Client: The target is a PA-phosphatase from Desulforamulus: MSFDYHLFVQINSLAGHVHLLDVFMLAFTRWGFLLYGLALAALWFQRTRPEQRGLRRKGVLKVCFSAAIALGLNQLIGLLYFRPRPFATHEVTLLLDRSPDPSFPSDHATGASSVNASIMRVHKGWGILLTPLSLIIIFSRVYCGTHYPLDVVGGVATGLLGSHLANKLWPYMDGTADKVIALVEGFTRRSAGV

The starting nanobody, numbered sequentially along its chain, is: QVQLVESGGGSVQAGGSLRLSCAASGYTFSIAGIAWFRQAPGKGDERVAVILRLTGKTNYADSVKGRFTISQDNAKNTVYLQMNSLKPEDTALYYCASYGLFGRMLGFNNWGQGTQVTVSS

Here is the predicted structure of the unmutated complex.
Amino acid sequence: MSFDYHLFVQINSLAGHVHLLDVFMLAFTRWGFLLYGLALAALWFQRTRPEQRGLRRKGVLKVCFSAAIALGLNQLIGLLYFRPRPFATHEVTLLLDRSPDPSFPSDHATGASSVNASIMRVHKGWGILLTPLSLIIIFSRVYCGTHYPLDVVGGVATGLLGSHLANKLWPYMDGTADKVIALVEGFTRRSAGV
Amino acid sequence: QVQLVESGGGSVQAGGSLRLSCAASGYTFSIAGIAWFRQAPGKGDERVAVILRLTGKTNYADSVKGRFTISQDNAKNTVYLQMNSLKPEDTALYYCASYGLFGRMLGFNNWGQGTQVTVSS
Repeated sequence: MSFDYHLFVQINSLAGHVHLLDVFMLAFTRWGFLLYGLALAALWFQRTRPEQRGLRRKGVLKVCFSAAIALGLNQLIGLLYFRPRPFATHEVTLLLDRSPDPSFPSDHATGASSVNASIMRVHKGWGILLTPLSLIIIFSRVYCGTHYPLDVVGGVATGLLGSHLANKLWPYMDGTADKVIALVEGFTRRSAGV
Repeated sequence: QVQLVESGGGSVQAGGSLRLSCAASGYTFSIAGIAWFRQAPGKGDERVAVILRLTGKTNYADSVKGRFTISQDNAKNTVYLQMNSLKPEDTALYYCASYGLFGRMLGFNNWGQGTQVTVSS
């Protein structure tokens, strides 16, 4: 029994025993990213001085870019490597519908870590506040039976690397970000004028 | 929307061979890989084989290595599972599944209905 599978069993064995804990883990694994979406919307629509608003909206786009780069890294790994999920190889307690895609790296772990790390750069207070959300989403993947612990560790690694790469690549995207912001602001003026 | 239709199931004596087909239709350019799963009576699912569409790389469960071969015909959007040296323990409902870019997080997964394989001793 590998260490990774042994640790998976220790965590997954908690599932199916306490109904409220099962519901809690399911809620966050399914809907936890909605809270990140709401946080980004709040940053985008925050009433503030025009120069600060422009910086915040670029920050939101940078967070989105970070997630795209990080999830792209997972896709590249998937071109070369397929790890079967725990439920496809073992008897597990599975709280979610099964899926046929690779186990490694965990896309939820990658998305949560990349978004949270990038929010930390834009608004430190919100990044700190939202860190428990990332940890809960990540843990829930193992608890619900969909990923091994190494899958979520690998996902955090690609998430943090994607956040770092997005930050380094951002100067090349800055002009595109200006155009996106201008289009959205132009649309909202036209919609308000009707 | 991707639709998957399996065919080629049936009954065979131990030591025999069968070839399963999984025909994909619809928005097939979004498919990153296709896998075969099986479910034996009273058991959970087992991923039997997978083929990565773009690279052609394959992966097999240990229980079927050397006996089963997965292949693809991209012109027909069809994936095949050649099953040789069949054993009674290979008796199961065999079904294919596809996954897309970014996996389940973006909801691009599809499942077939399955085809029965029965191996008598």

Consultant: All structures and all shifts in binding discussed here come from computation, and none has been confirmed by measurement.

Client: What does S98->R do in the binder's CDR3?

Consultant: Predicted binding is weaker, so the starting design remains the reference. Serine only grazes the target's P100, and arginine does no more. Nearby, the binder's Y99 loses its contact with P100 while gaining a hydrogen bond to the target's G78 backbone, and the binder's F37 reaches target A88. The arginine may disturb its neighbour without finding a partner of its own.

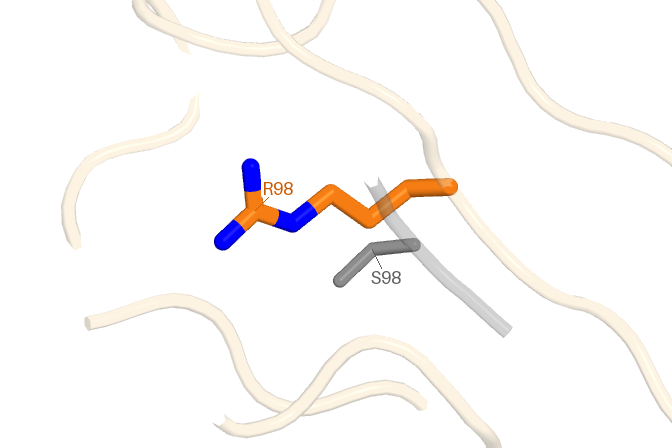
S98->R, with no target residue near enough to draw; close-ups show the old side chain in gray, the new one in orange and target residues in blue. Each close-up shows one of several predicted models, with close polar atoms joined by dashes; the text counts only contacts that most of the models share.

Client: And A97->F, one position earlier?

Consultant: That is predicted to be very damaging. Phenylalanine still meets the target's P100, as alanine does, but the binder shifts, and its framework residues D45 and Y95 lose contacts with target R98. The ring probably needs more room than this spot offers. Alanine stays.

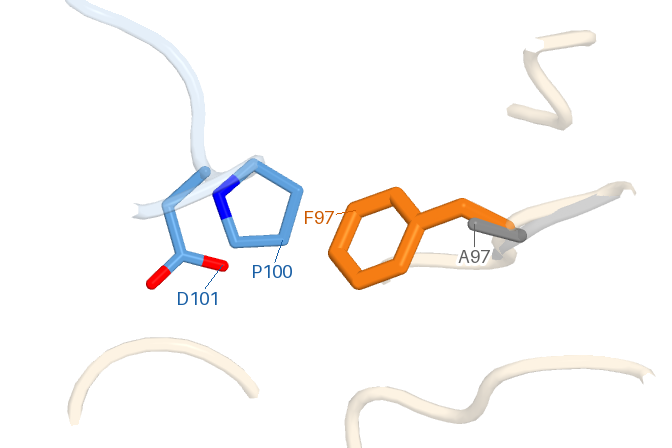
A97->F near target P100 and D101, with the old binder laid onto the new pose.

Client: How about N109->D, later in CDR3?

Consultant: It is predicted to be tolerated, with no clear advantage, so the reference keeps asparagine. Both residues rest against the target's P100. They are nearly the same shape, which may matter more here than charge.

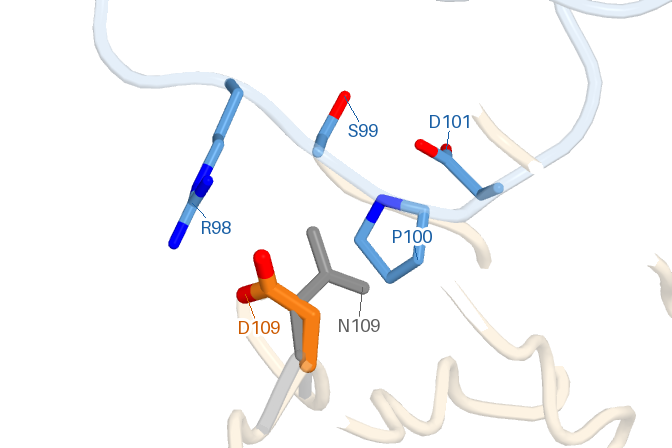
N109->D with target R98, S99, P100 and D101.

Client: What happens with K57->V in CDR2?

Consultant: Predicted binding is stronger, and this becomes the reference. Lysine lies against the target's L80, and valine keeps that contact. A compact hydrophobic group plausibly suits a leucine neighbour better than a long, flexible chain ending in a charge.

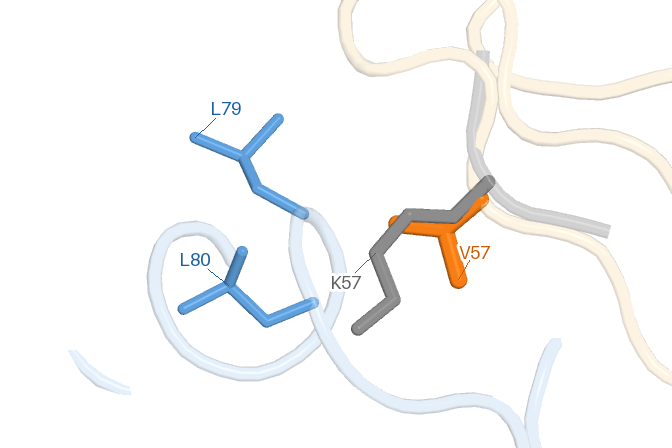
K57->V beside target L79 and L80.

Client: In the same loop, what about L52->N?

Consultant: This change is expected to help, and it joins V57 in the reference. Leucine touches the target's L79, L80 and F82, whereas asparagine touches only L79 and F82. The binder's R104 also loses a contact with target D107. Those losses do not explain a gain, though a slightly smaller side chain may fit more comfortably.

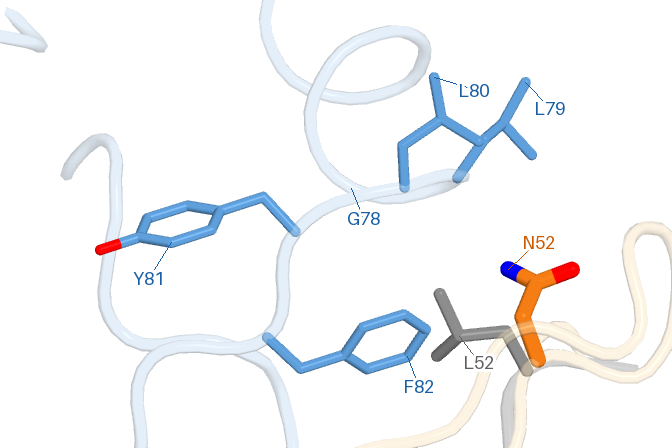
L52->N among target G78, L79, L80, Y81 and F82.

Client: Back in CDR3, how does Y99->S fare?

Consultant: It brings a large predicted loss and is dropped. The tyrosine spreads across the target's P100, D101 and P102, and aromatic rings make good partners for prolines. With serine, the binder cannot be placed reliably, so there are no new contacts to describe. Removing the ring probably takes away a central support.

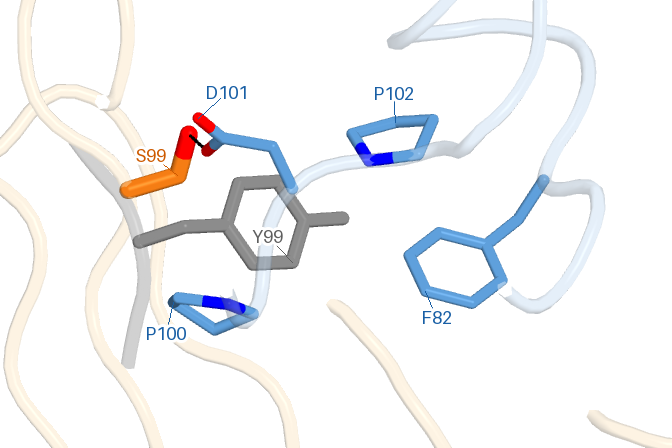
Y99->S with target F82, P100, D101 and P102.

Client: What if the binder's new asparagine changes again, N52->D?

Consultant: Predicted binding is far weaker. Aspartate keeps the contact with target L79 but loses F82, and the pose moves. The binder's V50 also leaves F82, while its R47 loses target P84 and a backbone hydrogen bond to A88. New contacts, including hydrogen bonds to the target's G78 and L79 backbone, do not compensate. Since the shape hardly changes, the likely cause is a negative charge in hydrophobic surroundings. N52 is retained.

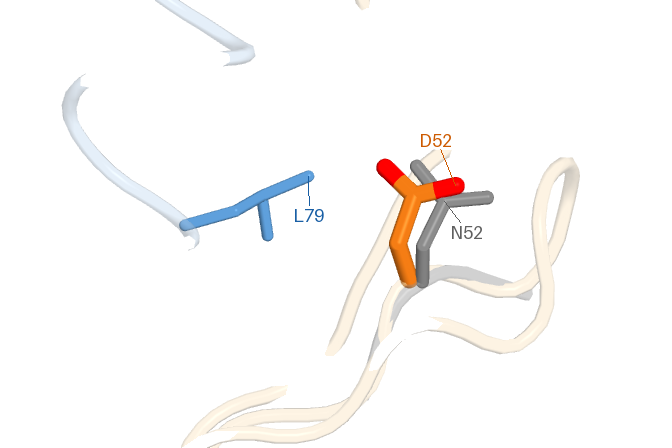
N52->D beside target L79, with the old binder laid onto the new pose.

Client: Does L101->T in CDR3 make a difference?

Consultant: Predicted binding is essentially unchanged, and leucine stays. It only brushes the target's Q75, while the threonine variant hydrogen-bonds to Q75 through its own backbone. An extra hydrogen bond need not be a net gain, since it often replaces one made with water.

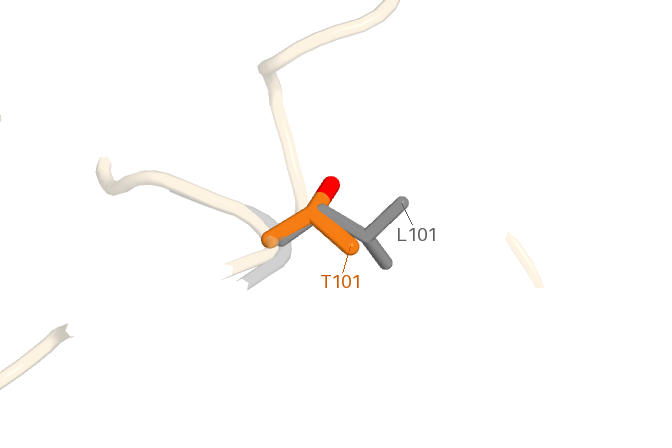
L101->T, with no target residue close enough to be shown.

Client: And N52->V?

Consultant: It is predicted to be tolerated, about level with asparagine, which remains. Valine touches the target's L79 but not F82. Elsewhere, gains and losses are mixed: the binder's N59 hydrogen-bonds to the F82 backbone, for instance, while its R47 loses target P84. Asparagine's amide therefore seems dispensable. The results at this position point to an uncharged residue a little smaller than leucine.

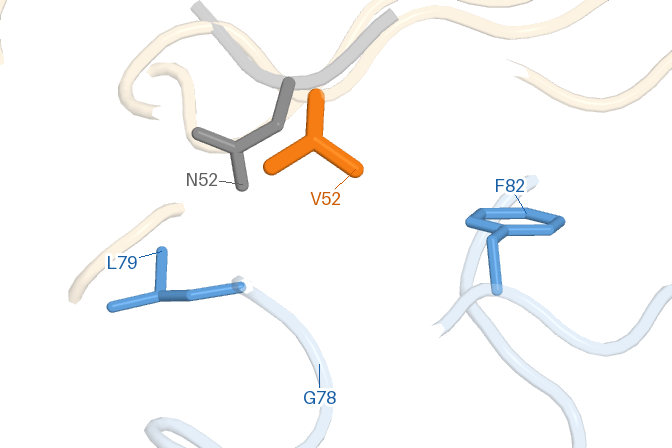
N52->V with target G78, L79 and F82.

Client: What comes of A97->D?

Consultant: It is expected to hurt badly, and the reference stands. Alanine's methyl group nestles against the target's P100, but the aspartate variant yields no dependable arrangement of the complex. Burying a larger, charged group against a proline could be costly, although there is no trustworthy structure to check that against.

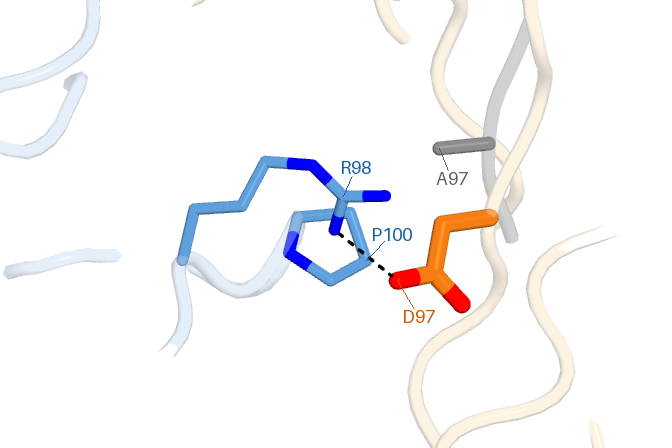
A97->D near target R98 and P100.

Client: R104->E reverses a charge in CDR3. What follows?

Consultant: A predicted gain, and it enters the reference. Arginine contacts the target's D101 and P102, hydrogen-bonds to the P105 backbone and forms a salt bridge with D107. Glutamate trades these for salt bridges with target R85 and R141 and a contact with S99.

The binder's F37 and D45 also reach target F87, and its N52 hydrogen-bonds to the G78 backbone, though its Y95 loses some contact with target R98. This region of the target offers both charges, and pairing with its arginines appears to be the better option. An existing salt bridge does not prove that a residue is the best choice.

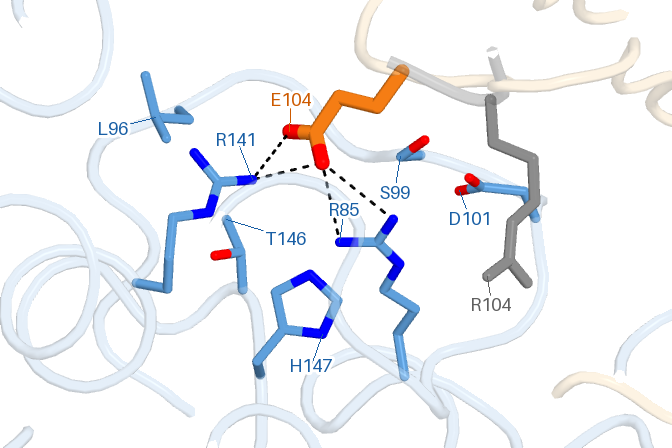
R104->E among target R85, L96, S99, D101, R141, T146 and H147, with the old binder laid onto the new pose.

Client: What about a glutamate nearby, F102->E?

Consultant: Predicted binding hardly moves, so phenylalanine is kept. It lies against the target's L71 and Q75 and makes a backbone hydrogen bond to Q75, whereas glutamate only skims Q75. The binder's L101 takes over the hydrogen bonding while losing its own close fit against Q75, and its E104 gains a hydrogen bond to target H147. These adjustments may offset the missing ring.

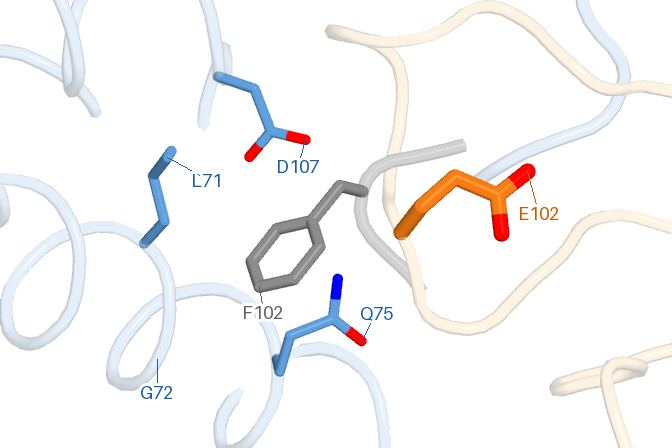
F102->E with target L71, G72, Q75 and D107.

Client: How does S98->M turn out?

Consultant: It is predicted to be neutral and is not adopted. Like serine, methionine makes only glancing contact with the target's P100. Because a long side chain is accepted here, the earlier loss with arginine may reflect its charge or bulky tip rather than length alone.

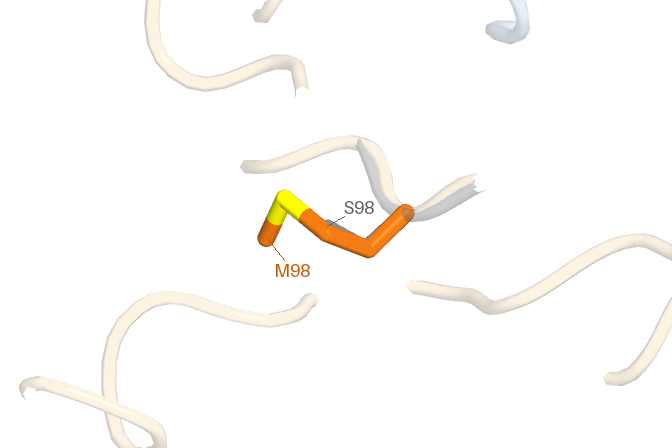
S98->M, with no target residue within drawing range.

Client: And V57->I in CDR2?

Consultant: That is predicted to be tolerated, without displacing valine. In the current reference, valine touches the target's L80 and F82, and isoleucine does the same, while the binder's D45 loses some contact with target R98. Either branched hydrophobic residue seems to serve, with nothing earned by the extra carbon.

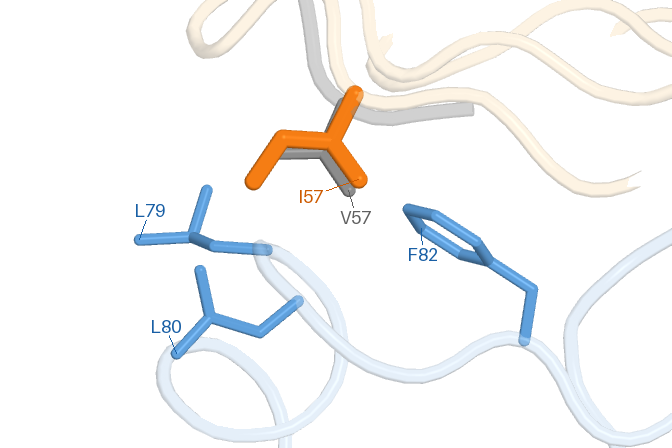
V57->I beside target L79, L80 and F82.

Client: What does A97->L do?

Consultant: Predicted binding is much weaker, so alanine stays. Leucine still contacts the target's P100, and the binder's M105 gains target H108. However, the binder's D45 loses target F87, and its R47 loses hydrogen bonds to the backbones of F82 and A88. Aromatic, acidic and aliphatic replacements all fare poorly here, which suggests that size is the shared problem.

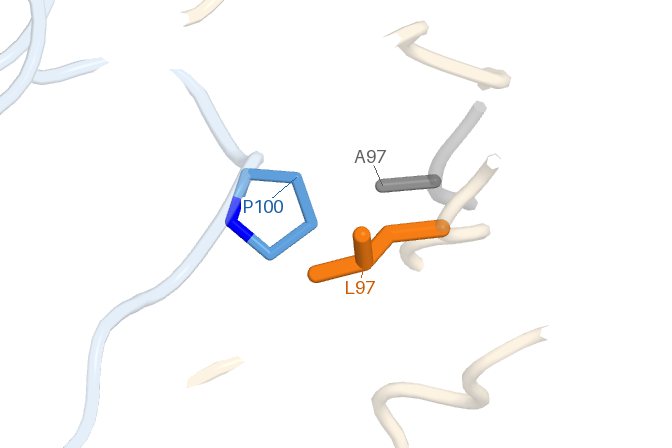
A97->L against target P100.

Client: How about L54->W in CDR2?

Consultant: No real change in binding is predicted, and leucine is retained. It scarcely reaches the target's L79 in the reference. Tryptophan settles against L79, but the binder's N52 loses its hydrogen bond to the target's G78 backbone, so the effects may cancel.

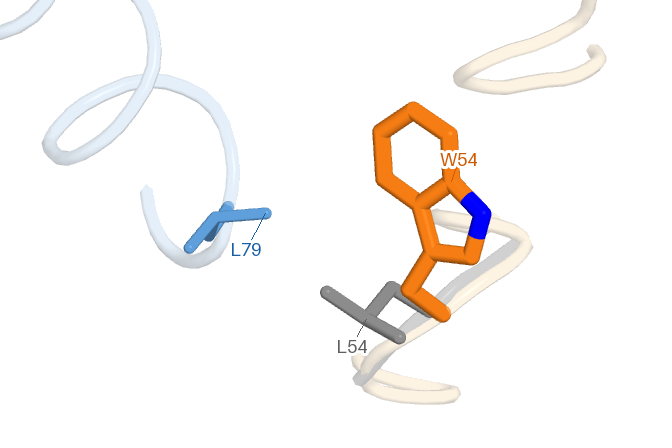
L54->W beside target L79.

Client: Which design is best overall?

Consultant: The one combining K57->V, L52->N and R104->E. Its predicted binding is far stronger than the starting design's, and its interface is modelled with confidence. The sequence is: QVQLVESGGGSVQAGGSLRLSCAASGYTFSIAGIAWFRQAPGKGDERVAVINRLTGVTNYADSVKGRFTISQDNAKNTVYLQMNSLKPEDTALYYCASYGLFGEMLGFNNWGQGTQVTVSS

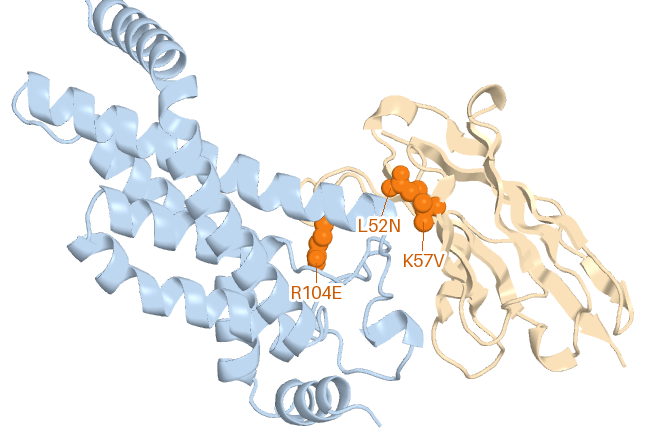
The whole final complex, with the target in pale blue, the binder in pale orange and side chains that differ from the start as orange spheres.

Client: So what does this target want from a binder?

Consultant: The predictions favor a close fit around the target's loop from R98 to P102. The binder needs a very small residue at 97 and a broad side chain such as tyrosine at 99. Its F37, N109 and W111 also surround target P100, while its D45 and Y95 engage target R98, although these framework residues were never varied.

Against the target's L79, L80 and F82, the predictions favor modest, uncharged side chains: asparagine or valine at binder position 52, and valine or isoleucine at 57. At binder position 104, they favor glutamate, paired with target R85 and R141. Binder positions 54, 101, 102 and 109 each accept an alternative with no predicted benefit.

The binder changes they warn against are enlarging A97, stripping the ring from Y99, placing a negative charge at 52 and putting arginine at 98.